Researcher: The target is a Mov34/MPN/PAD-1 family protein from Gammaproteobacteria: MPSSSINRFKRLGPQLWELGDGGYLFIEDTVLELIGRYRQHAYSAPEAGGFLAGFYKGLDLHVVNLTVPQSRDRRSRFRFNRLDPKHVHQVTEWYEQSAGEINCLGEWHTHPESSPTPSGIDINGWQLFNKSRCGQRAIFIIAGTENTWTGELQVSL

The starting design is a 73-residue minibinder: MTKEELKEAFKEALAAFKKWAESNGDDPELLKDFKKAMEDFKEVYKEYKGSGYDDEEVKRMANNGLLLLFMLR

Predicted structure:
Amino acid sequence: MPSSSINRFKRLGPQLWELGDGGYLFIEDTVLELIGRYRQHAYSAPEAGGFLAGFYKGLDLHVVNLTVPQSRDRRSRFRFNRLDPKHVHQVTEWYEQSAGEINCLGEWHTHPESSPTPSGIDINGWQLFNKSRCGQRAIFIIAGTENTWTGELQVSL
Amino acid sequence: MTKEELKEAFKEALAAFKKWAESNGDDPELLKDFKKAMEDFKEVYKEYKGSGYDDEEVKRMANNGLLLLFMLR
């Protein structure tokens, strides 16, 4: 049976990545700055995460906003469970306010290590996330203390 | 199924979700309403998808509908 593989995007600049199929990923600086505020620098800092939101534009993706941790989320140093309905509520508000142009593009979370790589838990969660997307591309961001991993699951076949 | 029928089913699922979310997920009758609206949307979407029609508005709508499904897992 085919299985998903991980495809890390090549970073071309502070806000720009190359997707594997000739498209580009552009992330607004405000999104990157806010993710940066949640990096787990303190020993006891809990993982953070949320949805990424923005535009599908041909082969390109443009992330313009994100959701952030909410009070009903489950957070610890090594775990972030996005449980609060406000994440979905916020994304659907952006969808409605933009006449359907802004969509969920994926999700982000933090890791406590300096140079993050996806864990088995991350990959399993992303596989479930992708099963529900009707073939719509999803991208994922992991922010470590020093570096950021950006990529996708690439379904074989 | 028509594109307009799909849009109406999605609108109802989203409205039911919003009511439930505004109750902080604590109202079982609102959850019941949300579950029902989602089952209706899934059925309409299944019939629409099976017709072979697939455009960008429908893809975006489905993407948001499937996010609602995560709240029911």

What is the site like?

Modeller: It includes a target helix running through Val88, His89, Thr92, Tyr95 and Glu96, strand residues Phe51, Tyr56 and Asn103, loop residue Arg72, and the stretch from Ser132 to Gln136. The starting design has no reliable placement on the target. Nothing here is measured in a lab: the structures and the effects of mutations are all computed.

Researcher: The first trial puts Leu14Lys and Lys18Glu into the binder's first helix. What happens?

Modeller: It ranks about the same. Neither version settles into a definite position, so the start remains the working design.

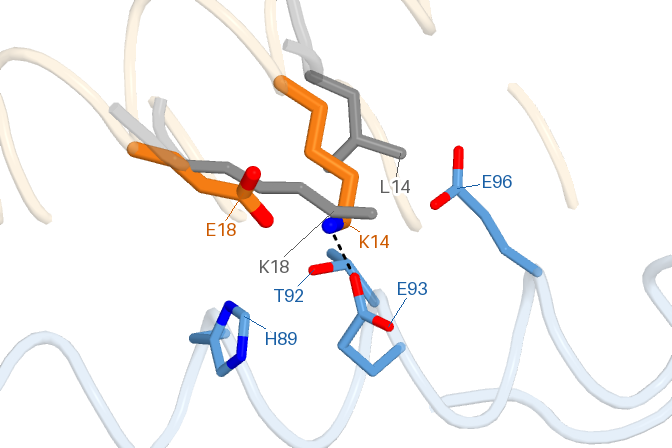
Leu14Lys and Lys18Glu near target His89, Thr92, Glu93 and Glu96, with old side chains gray, new ones orange and target residues blue. The close-ups each come from a single predicted structure, whose polar contacts are dashed; only those that persist from model to model count as bonds in the text.

Researcher: What about Asp26Lys in a loop, with Ala62Pro in the third helix?

Modeller: That ranks lower. Proline can disrupt a helix, but without a dependable pose the cause is unclear.

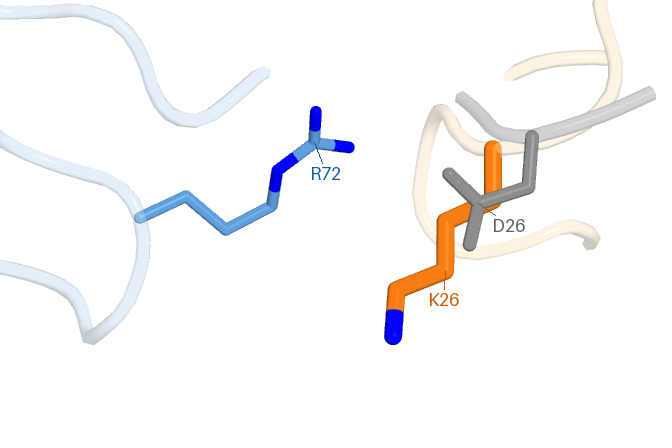
Asp26Lys with target Arg72.

Researcher: And Leu67Asn with Leu68Ile, both in the third helix?

Modeller: The pair is expected to hurt. Asparagine replaces a greasy side chain with a polar one, though there are no trustworthy contacts to explain the drop.

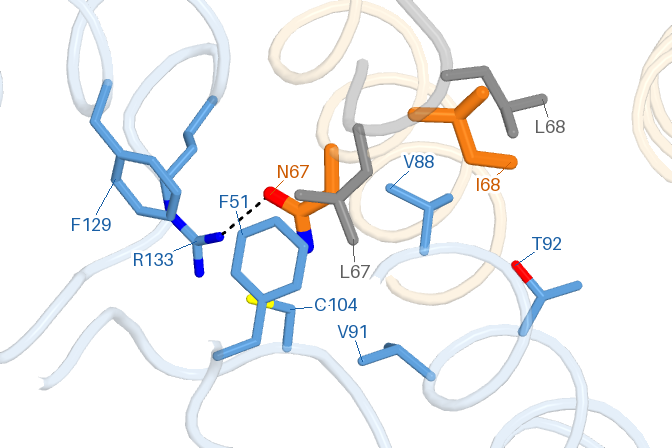
Leu67Asn and Leu68Ile with target residues including Phe51, Val88 and Val91.

Researcher: Phe10Val in the first helix, with Leu66Thr in the third?

Modeller: The ranking is essentially unchanged. Both side chains shrink, and the binder's placement stays uncertain.

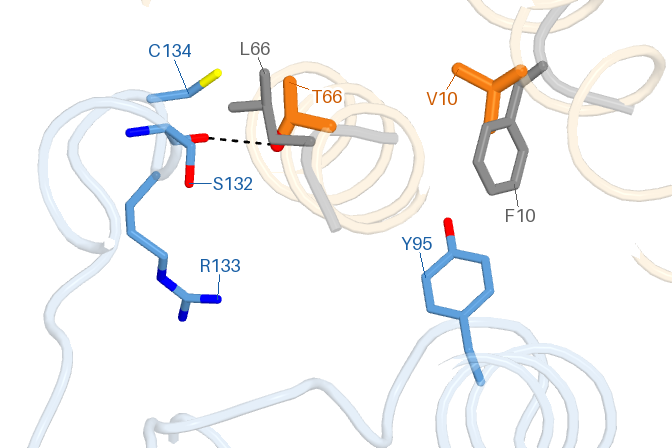
Leu66Thr and Phe10Val with target Tyr95, Ser132, Arg133 and Cys134.

Researcher: Ala21Lys in the first helix, with Arg60Tyr in the third?

Modeller: The predicted effect is negative. Again no clear pose offers an explanation, and we still work from the start.

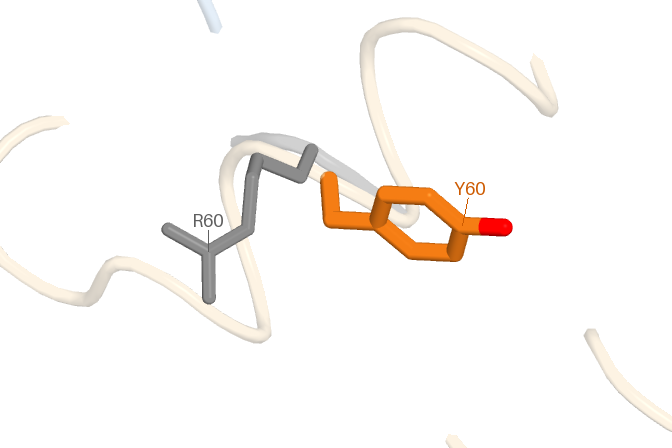
Arg60Tyr, with the old binder laid onto the new pose and no target residue close enough to draw.

Researcher: How do Leu14Phe and Asn64His fare?

Modeller: They rank higher, and a definite pose appears. Binder Phe14 rests against target Thr92 and Glu96. Binder His64, in the third helix, meets target Val91, Thr92 and Tyr95 and hydrogen-bonds to Thr92. Histidine's combination of a flat ring and polar nitrogens plausibly suits this mixed surface, though the two mutations share the credit. This becomes the working design.

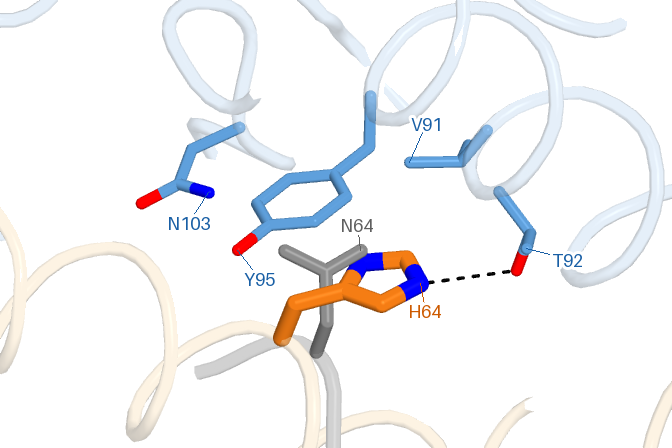
Asn64His with target Val91, Thr92, Tyr95 and Asn103.

Researcher: What do Asn63Leu and Leu66Tyr do in the third helix?

Modeller: The result is expected to be a much stronger binder, and both are carried forward. Asn63 hydrogen-bonds to target Asn103 and Gln136; leucine gives up those bonds but nestles against them and target Tyr56 and Arg133. Burying more nonpolar surface may outweigh the lost bonds.

At binder position 66, leucine touches target Ser132, Arg133 and Cys134, while tyrosine keeps only Cys134. The first helix also adjusts: binder Lys18 gains target His89 and Thr92, Phe10 loses target Tyr95, and Phe14 loses target Thr92 and Glu96.

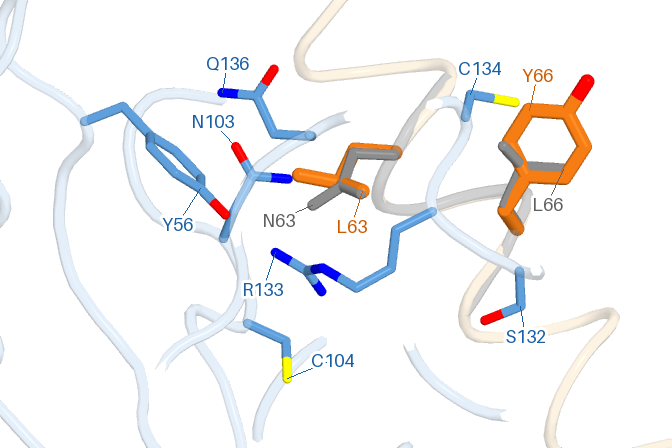
Asn63Leu and Leu66Tyr with target residues including Tyr56, Asn103, Arg133, Cys134 and Gln136.

Researcher: Next, Ala21Lys with His64Tyr?

Modeller: That ranks far lower, and the pose becomes unreliable. In the working design, Ala21 sits against target His89, where lysine may be too long. Tyrosine may be unable to reproduce His64's hydrogen bond to target Thr92. Either could be responsible.

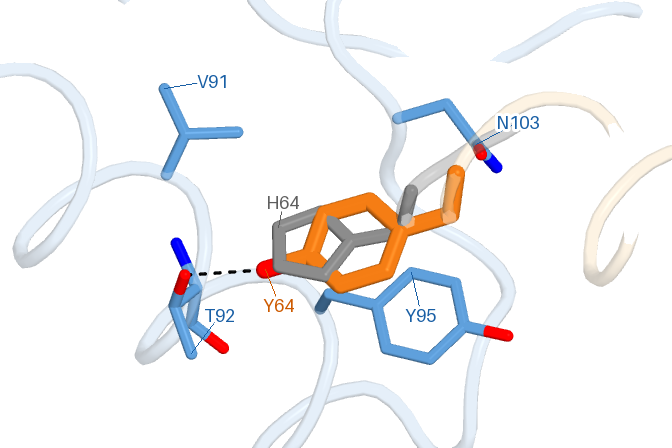
His64Tyr with target Val91, Thr92, Tyr95 and Asn103.

Researcher: Arg60Leu with Leu67Met?

Modeller: These are expected to hurt badly, leaving no credible pose. Arg60 forms a salt bridge with target Glu101 and hydrogen-bonds to the backbone of target Gly100, neither of which a leucine side chain can do. Leu67 fills a hydrophobic patch of target Phe51, Val88, Val91 and Cys104, which flexible methionine may fit less well.

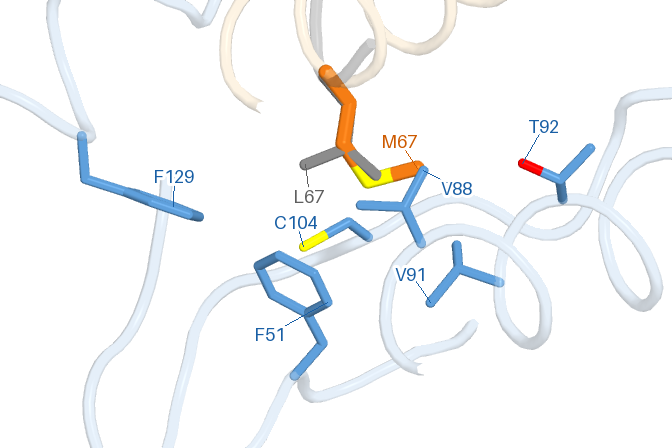
Leu67Met with target residues including Phe51, Val88, Val91 and Cys104.

Researcher: Asp26Glu with Leu63Met?

Modeller: The predicted effect is strongly negative, and the placement is lost. Asp26 pairs with target Arg72, and Leu63 lies against target Tyr56 and its neighbours. Both replacements keep the chemistry but extend the reach, suggesting that shape matters at one position or both.

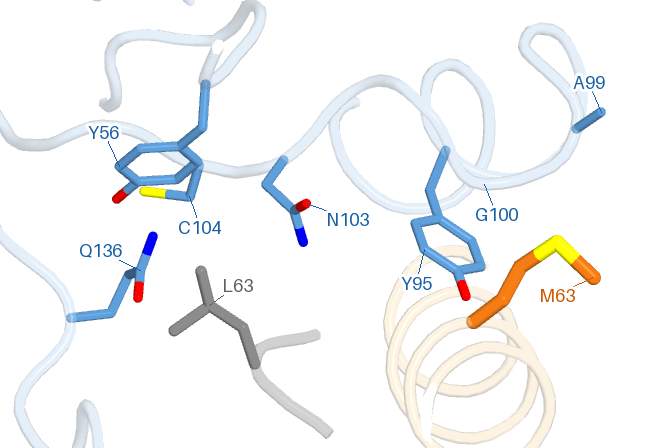
Leu63Met, with the variant laid onto the earlier design's pose, near target residues including Tyr56, Asn103 and Gln136.

Researcher: Phe17Leu in the first helix, with Leu63Tyr?

Modeller: It ranks much lower, with no settled pose. Phe17 covers target Val88, His89 and Thr92, and leucine offers less surface. Tyrosine may also crowd the space Leu63 occupies beside target Tyr56.

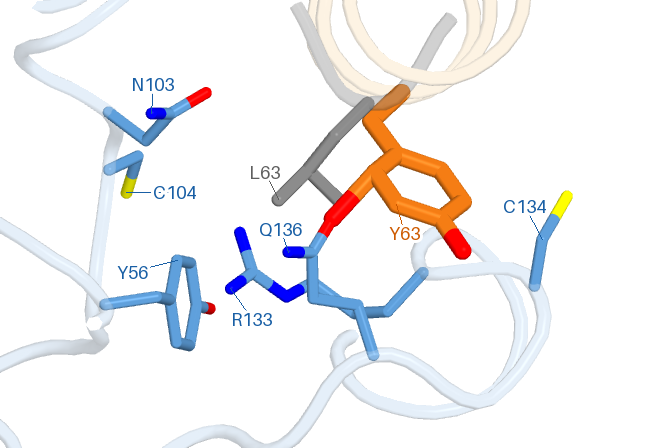
Leu63Tyr with target residues including Tyr56, Asn103, Arg133 and Gln136.

Researcher: Phe14Met, with Asn24Gly in the loop?

Modeller: This is expected to help greatly, and it becomes the working design. Where Phe14 reaches only target Tyr95, methionine lies across Thr92, Tyr95 and Glu96, perhaps because it can bend along the helix. Binder Phe10 regains target Tyr95, while Lys18 loses some close contact with target Glu96. Gly24 keeps asparagine's backbone hydrogen bond to target Arg72 and might ease the loop's turn. Their contributions cannot be separated.

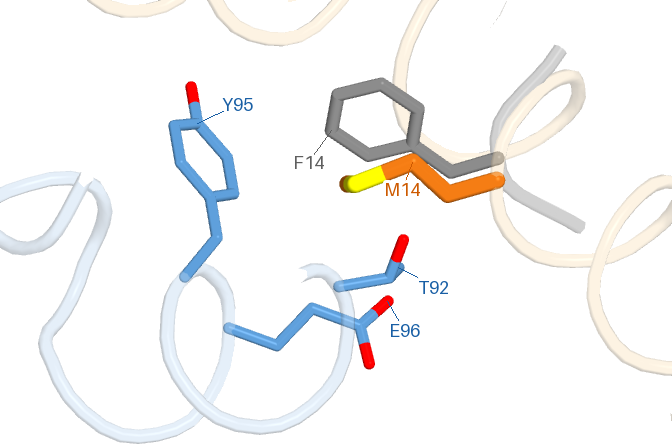
Phe14Met with target Thr92, Tyr95 and Glu96.

Researcher: Lys18Glu with Leu67His?

Modeller: That is expected to be a far weaker binder, and it adopts a different pose. Lys18 forms salt bridges with target Glu93 and Glu96; glutamate loses them and only grazes target Arg72. His67 hydrogen-bonds to target Thr92 and retains Val91, but loses the leucine's contacts with Phe51 and Val88. Charge repulsion and a polar ring in a greasy patch are both plausible causes. Lys18Glu also appears in the neutral first trial, but there is no defined interface to lose there.

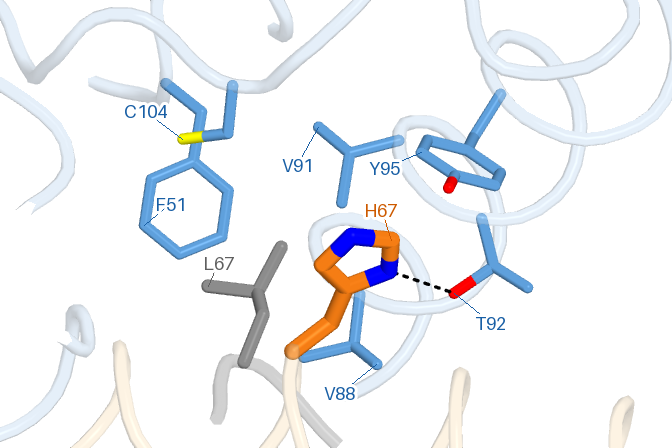
Leu67His with target residues including Phe51, Val88, Val91 and Thr92.

Researcher: Lys18Asp with Leu67Ile?

Modeller: It ranks far lower, and no pose is convincing. Aspartate would again bring negative charge toward the target's glutamates. Isoleucine stays hydrophobic, but branches closer to the backbone and may sit differently against target Phe51.

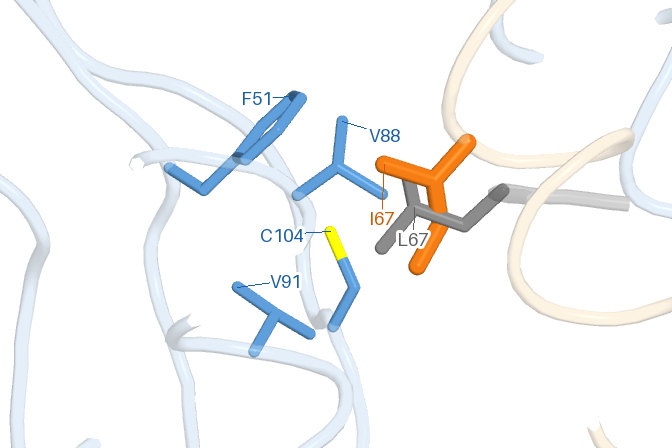
Leu67Ile with target Phe51, Val88, Val91 and Cys104.

Researcher: Phe17Ser with Leu68Ile?

Modeller: The predicted effect is negative. Phe17 leans on target Val88 and His89, whereas serine makes no lasting contact, and binder Met14 loses its hold on the target helix too. Ile68 meets target Val88, which leucine only brushes, and binder Leu67 and Phe70 gain target Phe129 and Leu128 respectively. Those gains apparently do not make up for the first helix's losses.

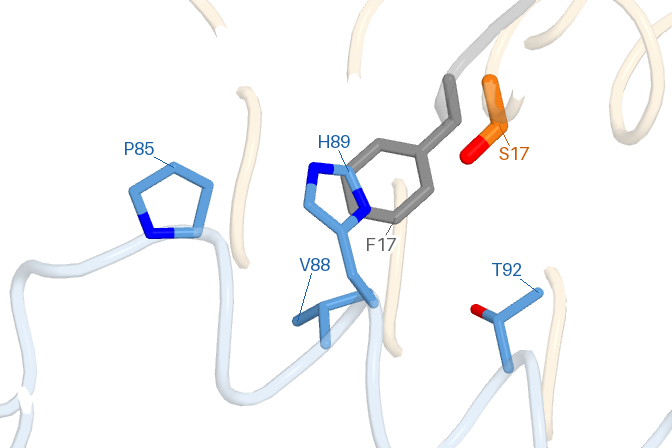
Phe17Ser with target Pro85, Val88, His89 and Thr92.

Researcher: Met61Leu and Met71Glu in the third helix?

Modeller: They rank about level, so the working design stays. Either residue at 61 just skims target Tyr95, and Glu71 keeps methionine's contacts with target Pro85 and Val88. Binder Arg73 comes near the like-charged target Arg82, without an evident net cost.

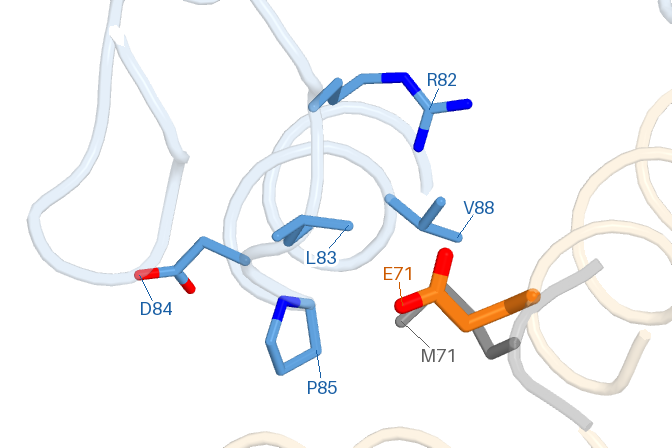
Met71Glu with target Arg82, Leu83, Asp84, Pro85 and Val88.

Researcher: Which design is best overall?

Modeller: The one carrying Leu14Met, Asn24Gly, Asn63Leu, Asn64His and Leu66Tyr. It ranks far above the start, with a confidently predicted interface: MTKEELKEAFKEAMAAFKKWAESGGDDPELLKDFKKAMEDFKEVYKEYKGSGYDDEEVKRMALHGYLLLFMLR

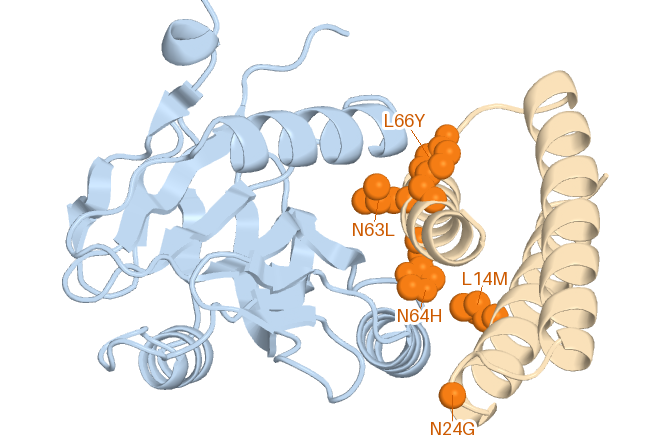
The final complex, with the target pale blue, the binder pale orange and side chains that differ from the start as orange spheres.

Researcher: What does this target want from a binder?

Modeller: The predictions favor two binder helices presenting well-fitted side chains, though paired mutations leave each individual preference an inference. In the third helix, they favor Leu67 on the target's Phe51, Val88 and Val91, Leu63 beside target Tyr56, and His64 hydrogen-bonded to target Thr92. Binder Tyr66, in the final pose, covers target Ser132 through Cys134. In the first helix, they favor flexible Met14, aromatic Phe17 and small Ala21 along the target's helix.

Complementary charges surround this core: binder Lys18 with target Glu93 and Glu96, binder Arg60 with target Glu101, and binder Asp26 with target Arg72, close to the binder's Gly24. Binder positions 61 and 71 appear more tolerant. The predictions argue against acids at 18, smaller residues at 17, bulkier ones at 21 or 64, and replacing the leucines at 63 and 67, even with other hydrophobic side chains.